The starting design is a 66-residue minibinder that lays two helices against its target, the bleomycin resistance protein. Every structure and effect described here is computed, not measured.

Target sequence: MDKMNPLVPELIVTDLAQSLAFYCNVLGFHIEYQRPEDKFAFLSFHGSQLMLEQDDLSDSPWRVGPLEQPFGRGLNLSIQCPDVRALAAAISQAGLALRKPIEERWYRQDDHSHGELNCLLQDPDGYLLRFTQSLGLIANTQLPSD

Starting binder sequence: SMTYEQAMERLRERTKESLELFREYLRQNGITGERAREAEEARKRVLRANFDAEREAIREEFRRRQ

A model of the two together, with the target as the first chain:
């Protein structure tokens, strides 16, 4: 197994099998390891890592309050993706809808600009995912005109 | 701990598994015919991009060991 990243989010999910189908079968995440007896899975996607655990409805310190969908209100996970256009197409062809379609943004940094493509998607419990692809840095004289 | 060849073999196996898992999803959700072919083509583009990026990461890791 690859080394654990310094930050790894863990999401409580309502149905681990459903979440695994979404993340692995549709999006292409990989299961690094899992503990079926704990209904727990550790996933990776091009260097990003994510833990999923099914809600067992027990009272525990992990549940800071009642869980109501959409989960993760106010949180989004920015996940780097080598080809956001291809990912968005695969999501659409799997019959799923993006929350926000692909958007190209350029951010000025002095005499250069940094670009990215991104799109938004919610998982089965409503957790917000932002997939991003870096377009690199270009001089401001090379920016596309409107 | 992994050799270059072991890392590349794992990458190839995972790429193949990801495609099959996606095909399984399409079948289970009744997506067939032209829709399935289009979905699979889009998925192969994702898999190609991920494979190329991971291969470069593997090459860089083993280059640093020299």
């Amino acid at each position: 197994m690859d080394k654990m990243n310094p930050l790894v989010p863990e999401l409580i999910v309502t149905d681990l099998a459903q979440s695994l189908a979404f993340y692995c079968n549709v999006l292409g995440f990989h299961i690094e390891y899992q503990r079926p007896e704990d209904k727990f899975a550790f996933l990776s996607f091009h260097g990003s890592q994510l833990m999923l655990e099914q809600d067992d409805l027990s009272d525990s310190p992990w549940r800071v309050g009642p869980l109501e969908q959409p989960f993760g209100r106010g949180l989004n996970l920015s996940i780097q993706c080598p080809d956001v256009r291809a990912l968005a197409a695969a999501i659409s062809q799997a019959g799923l809808a993006l929350r926000k379609p692909i958007e190209e943004r350029w951010y000025r940094q002095d005499d250069h600009s940094h670009g990215e493509l991104n799109c938004l998607l919610q998982d089965p419990d409503g957790y917000l995912l932002r997939f991003t692809q870096s377009l690199g840095l270009i001089a401001n004289t090379q920016l596309p005109s409107d | 701990s992994m050799t270059y060849e072991q890392a590349m073999e794992r990458l190839r196996e995972r790429t193949k598994e990801s495609l099959e898992l996606f095909r399984e999803y399409l079948r289970q959700n009744g997506i067939t015919g032209e829709r399935a072919r289009e979905a699979e083509e889009a998925r192969k583009r994702v898999l190609r991009a991920n494979f190329d990026a991971e291969r470069e990461a593997i090459r860089e890791e083993f280059r640093r060991r020299q």

On the binder's first helix, R10 and R14 form salt bridges with target D2 and E32, and R14 also rests on target H30. Further along, binder L21, F22 and Y25 cover a patch made of target N25, V26 and A94, and I31 in the connecting loop also meets A94. From the second helix, binder A39, A42 and V46 lie along the target helix running from A86 to Q93. Each variant is compared with the working design, the best one so far, and all substitutions are in the binder.

Problem: Are S18N and N50W together predicted to make the binder–target association less stable?

Solution: No, the modelled association becomes more stable, and this variant becomes the working design. Binder N50 only grazes target F45 and P82, whereas W50 packs against both, plus H46, C81 and L87. Position 18 stays marginal, with the asparagine just brushing target G28. Elsewhere, binder R14 gains a hydrogen bond to target H30, while the second helix loses some packing on target A89 and L87. A broad indole covering a largely nonpolar patch is a plausible explanation, but neither substitution is tested alone.

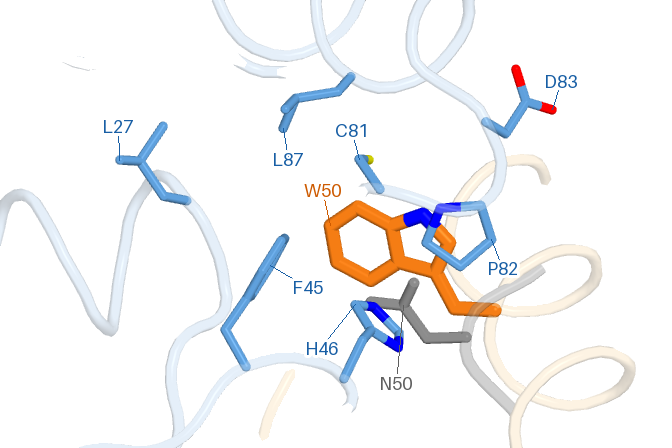
N50W beside target F45, H46, C81, P82 and L87, with the old side chain in gray, the new one in orange and target residues in blue. In every panel, a dashed line is a polar contact in that particular model; the description keeps to bonds found in a majority of the models.

Problem: Is the predicted effect of E54M on affinity enhancing, neutral or detrimental?

Solution: Strongly detrimental. Binder E54, on the second helix, packs against target H46 and hydrogen-bonds to it. With methionine, no reliable binding arrangement emerges. Methionine has similar reach but no carboxylate, which suggests that the polar interaction matters.

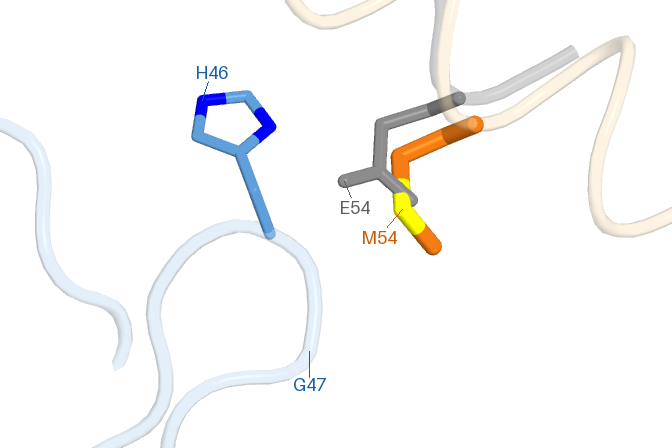
E54M near target H46 and G47.

Problem: Would swapping the working design for the R10G, W50L variant improve predicted binding?

Solution: No, it is a large setback. Binder R10 pairs with target D2, and W50 covers the patch around target F45 and P82; without them, the complex cannot be modelled confidently. Glycine removes the charge and tends to loosen a helix, while leucine offers less surface than tryptophan. Either could be responsible.

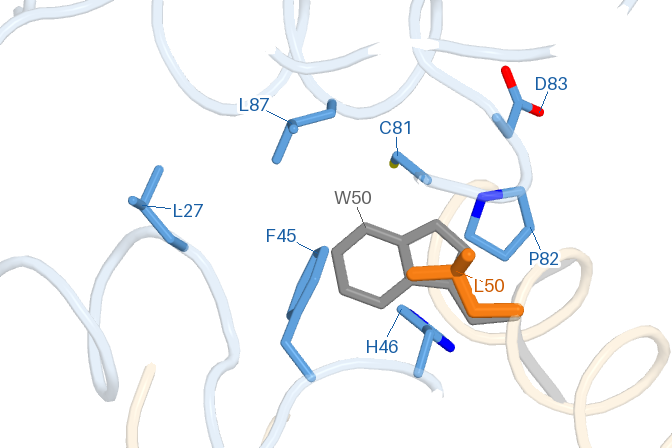
W50L laid onto the earlier design's pose, among target F45, H46, C81, P82 and L87.

Problem: Is the V46P variant expected to bind the target worse?

Solution: Yes, far worse. Binder V46 rests on target A86, and the proline variant has no dependable placement. Proline lacks the backbone NH that a helix needs, so it may distort the second helix just before W50.

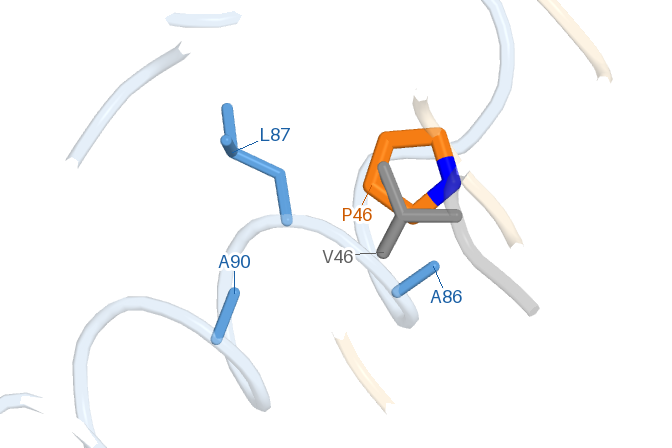
V46P facing target A86, L87 and A90.

Problem: Do Y25R and A53Y together make the modelled association less stable?

Solution: Yes, much less stable. Binder Y25 lies across target N25, V26 and A94, and binder A53 sits against target P82. The variant's position on the target is uncertain. Arginine brings charge to a mostly nonpolar patch, and tyrosine may be too bulky for alanine's space, but the two effects cannot be separated.

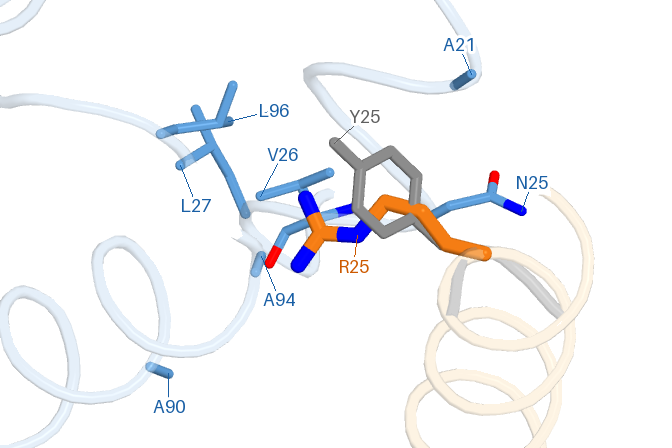
Y25R laid onto the earlier design's pose, near target N25, V26 and A94.

Problem: How does E54K classify for predicted affinity: enhancing, neutral or detrimental?

Solution: Detrimental, by a wide margin. Replacing the glutamate that bonds to target H46 again leaves no trustworthy model of the complex. Since both a neutral and a positive side chain fare badly, the likely need is an acidic hydrogen-bond acceptor facing that histidine.

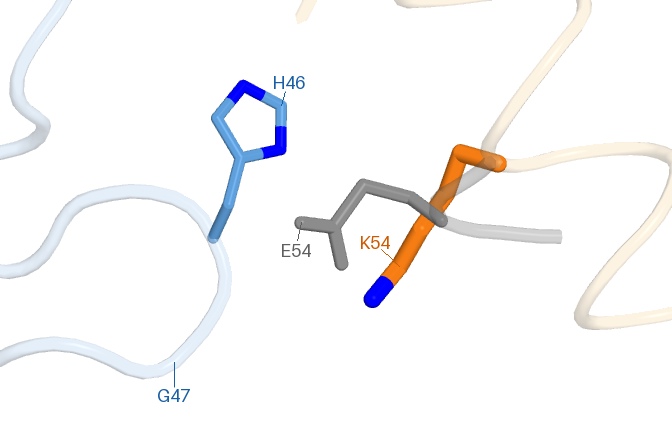
E54K next to target H46 and G47.

Problem: Would adopting R43K give a better predicted binder?

Solution: Yes, it is an improvement and is carried forward. From the second helix, binder R43 hydrogen-bonds to the backbone of target N25 and V26, whereas K43 bonds only to that of V26. Both offer a positive group suited to backbone carbonyls. The slimmer lysine may fit more easily, though the contacts alone do not explain the gain.

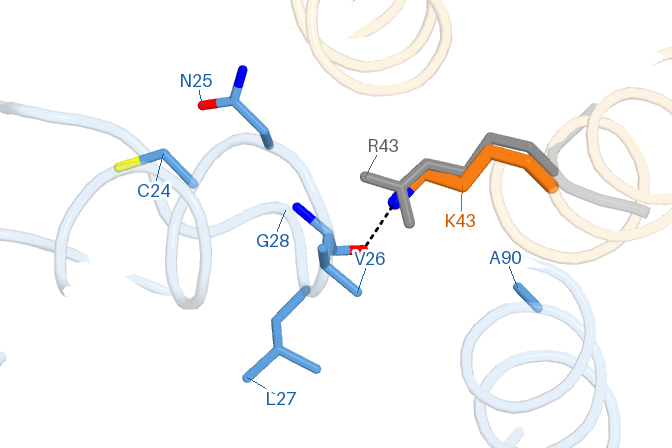
R43K beside target N25 and V26.

Problem: Should we expect the F22R variant to bind worse?

Solution: Yes, much worse. Binder F22 packs against target A94, and with arginine the binder finds no convincing place to sit. An alanine methyl group offers nothing to offset a charge, so this spot probably needs a nonpolar partner.

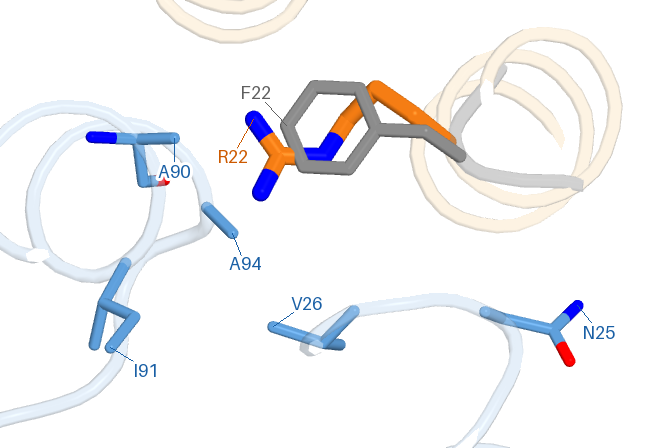
F22R laid onto the earlier design's pose, near target V26, A90 and A94.

Problem: Does combining R10V with Y25R destabilize the predicted association?

Solution: Yes, severely. Valine cannot form binder R10's salt bridge with target D2, and arginine replaces the ring lying on target N25, V26 and A94. No reliable complex results. Both variants containing Y25R fare badly, but so do both lacking R10, so neither substitution can be singled out.

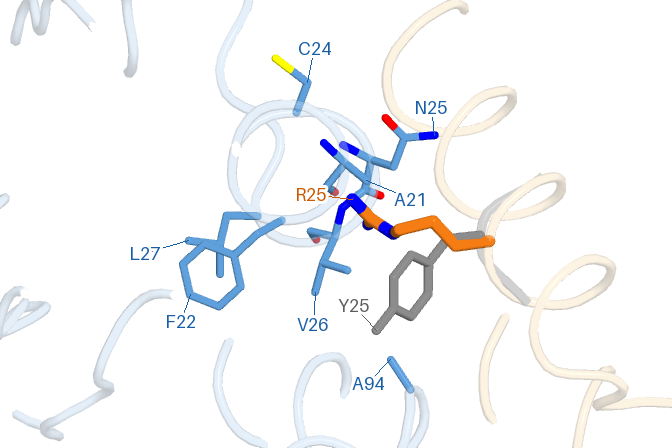
Y25R laid onto the earlier design's pose, beside target N25, V26, L27 and A94.

Problem: Is N18R enhancing, neutral or detrimental for computed affinity?

Solution: Neutral, so the working design keeps N18. The asparagine makes only glancing contact with target C24 and G28. Arginine hydrogen-bonds to the G28 backbone and packs against G28 and H30, while binder A42 picks up target Q93. The extra contacts bring no clear benefit, perhaps because immobilizing a long, flexible side chain has its own cost.

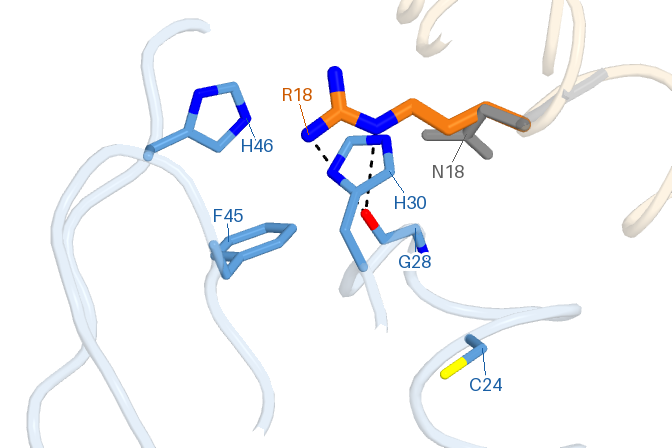
N18R near target C24, G28 and H30.

Problem: Would moving to the L26W variant improve predicted binding?

Solution: No, it is a major setback. Binder L26, on the first helix, touches target A94, and the tryptophan variant cannot be placed with confidence. Both side chains are hydrophobic, so size or shape is the likelier difficulty where several binder residues already gather around A94.

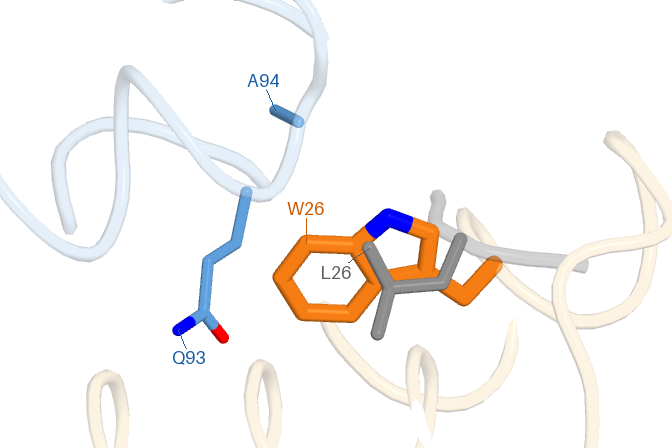
L26W beside target Q93 and A94.

Problem: Is the L21F variant predicted to bind worse?

Solution: Yes, far worse. Binder L21 packs against target N25 and shares a backbone hydrogen bond with it, while phenylalanine gives no credible bound arrangement. Such a bond implies a close approach, which a rigid ring may obstruct.

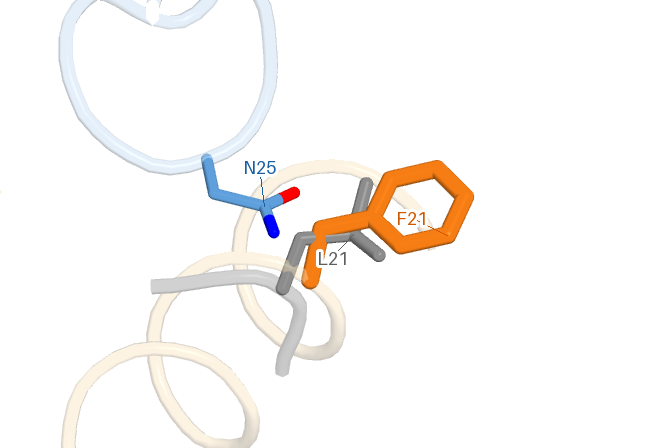
L21F next to target N25.

Problem: Does E38L make the computed association less stable?

Solution: No, stability is about the same, and E38 stays. Glutamate and leucine alike only skim target Q93 from the second helix, although binder F22 gains packing on target V26 in the variant. Indifference to such different chemistry suggests that position 38 is peripheral.

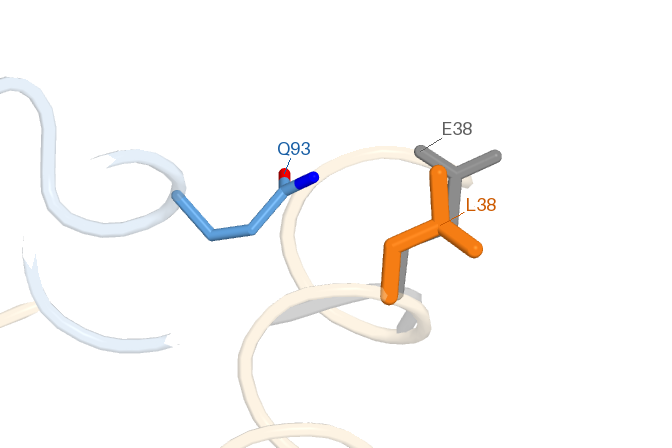
E38L near target Q93.

Problem: Which describes the predicted effect of I31F on affinity: enhancing, neutral or detrimental?

Solution: Enhancing, and F31 joins the working design. Either loop residue packs against target A94, so the contact differences lie elsewhere. Binder Y25 gains a hydrogen bond to the target's A94 backbone, binder N18 settles on target G28, and binder A42 meets target Q93. Meanwhile, binder Y25 and E54 lose packing on target N25 and H46, respectively. The larger ring may be reseating the binder slightly, and a loop probably accommodates it more readily than the helical positions 21 and 26 accept added bulk.

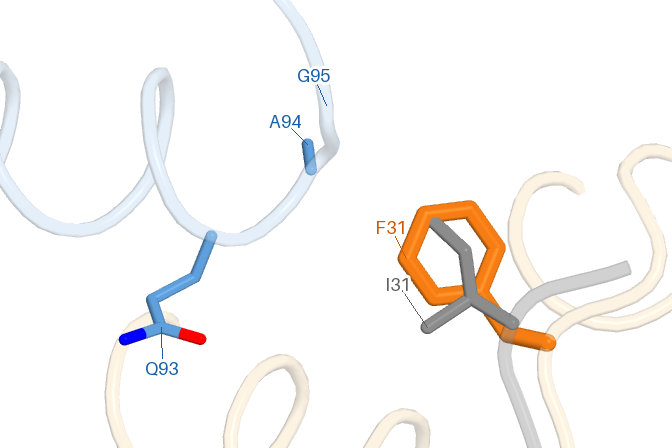
I31F beside target Q93, A94 and G95.

Problem: Would exchanging the working design for the N18A, F31I variant improve predicted binding?

Solution: No, it is a large setback. Binder A18 has no lasting contact where N18 rests on target G28, while I31 still meets target A94. The binder loses hydrogen bonds from Y25 and W50 to the backbone of target A94 and P82, along with A42's packing on target Q93. Gains at binder R14, Y25 and L26 do not compensate. The drop is larger than the earlier gain from I31F, hinting that alanine at 18 also costs something.

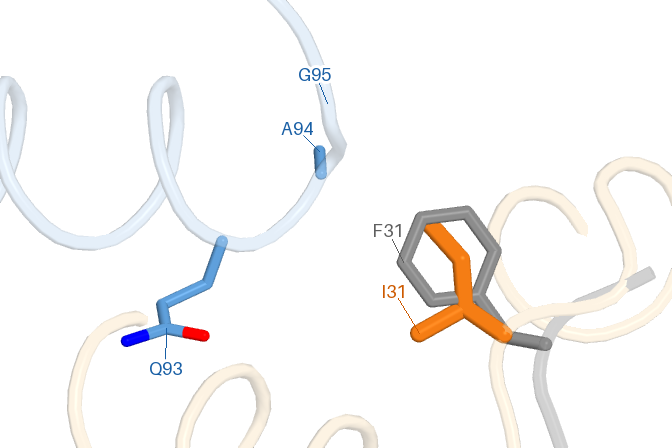
F31I near target Q93, A94 and G95.

Problem: Is the V46K variant expected to bind worse?

Solution: Yes, much worse. Binder V46 now packs against target A86 and L87, and lysine leaves the binding arrangement unresolved. Unlike proline, lysine suits a helix, so here the trouble is probably a long, charged side chain in a close nonpolar contact.

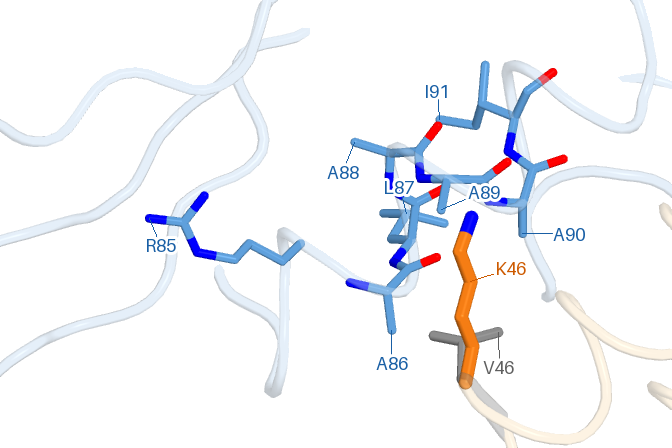
V46K laid onto the earlier design's pose, facing target A86, L87 and A90.

Problem: Do Y25H and A49V together make the predicted association less stable?

Solution: Yes, far less stable. Binder Y25 packs against target V26 and A94 and hydrogen-bonds to the A94 backbone, while binder A49 lies against target D83. The variant yields no dependable complex. Histidine is shorter and more polar than tyrosine, and branched valine may crowd D83; either or both could account for the loss.

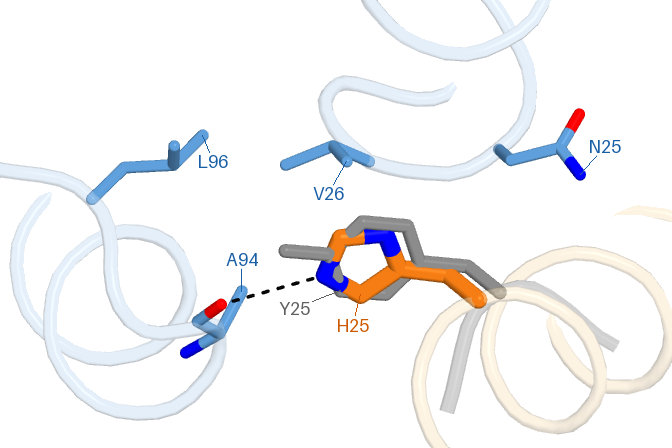
Y25H near target N25, V26, A94 and L96.

The best design overall carries S18N, I31F, R43K and N50W. It is predicted to bind far better than the starting design, and its interface is modelled with confidence.

Final binder sequence: SMTYEQAMERLRERTKENLELFREYLRQNGFTGERAREAEEAKKRVLRAWFDAEREAIREEFRRRQ

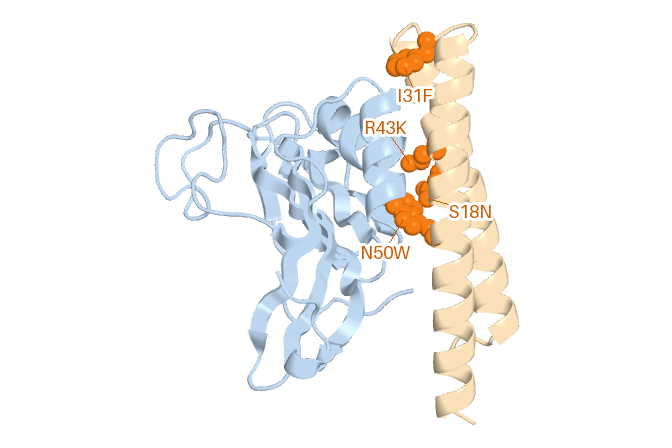
The whole final complex, with the target in pale blue, the binder in pale orange and the side chains that differ from the start as orange spheres.

For this target, the predictions favor a binder that covers two largely nonpolar patches. Around target V26 and A94, they favor aromatic residues at binder positions 22, 25 and 31, with leucines at 21 and 26. Around target F45, P82, A86 and L87, they favor tryptophan at 50 and a compact valine at 46. Binder alanines at 39, 42, 49 and 53 sit close against the target. The support for Y25, W50, A49 and A53 comes only from combined substitutions.

Among polar contacts, the predictions favor glutamate at binder 54 for target H46 and lysine at 43 for the target's V26 backbone. Binder R10 and R14 keep their salt bridges to target D2 and E32, though neither is tested alone. Position 18 accepts asparagine or arginine, and 38 accepts glutamate or leucine. The changes to avoid are positive charge at 22 or 46, proline at 46, bulky rings at 21 or 26, and loss of the acid at 54.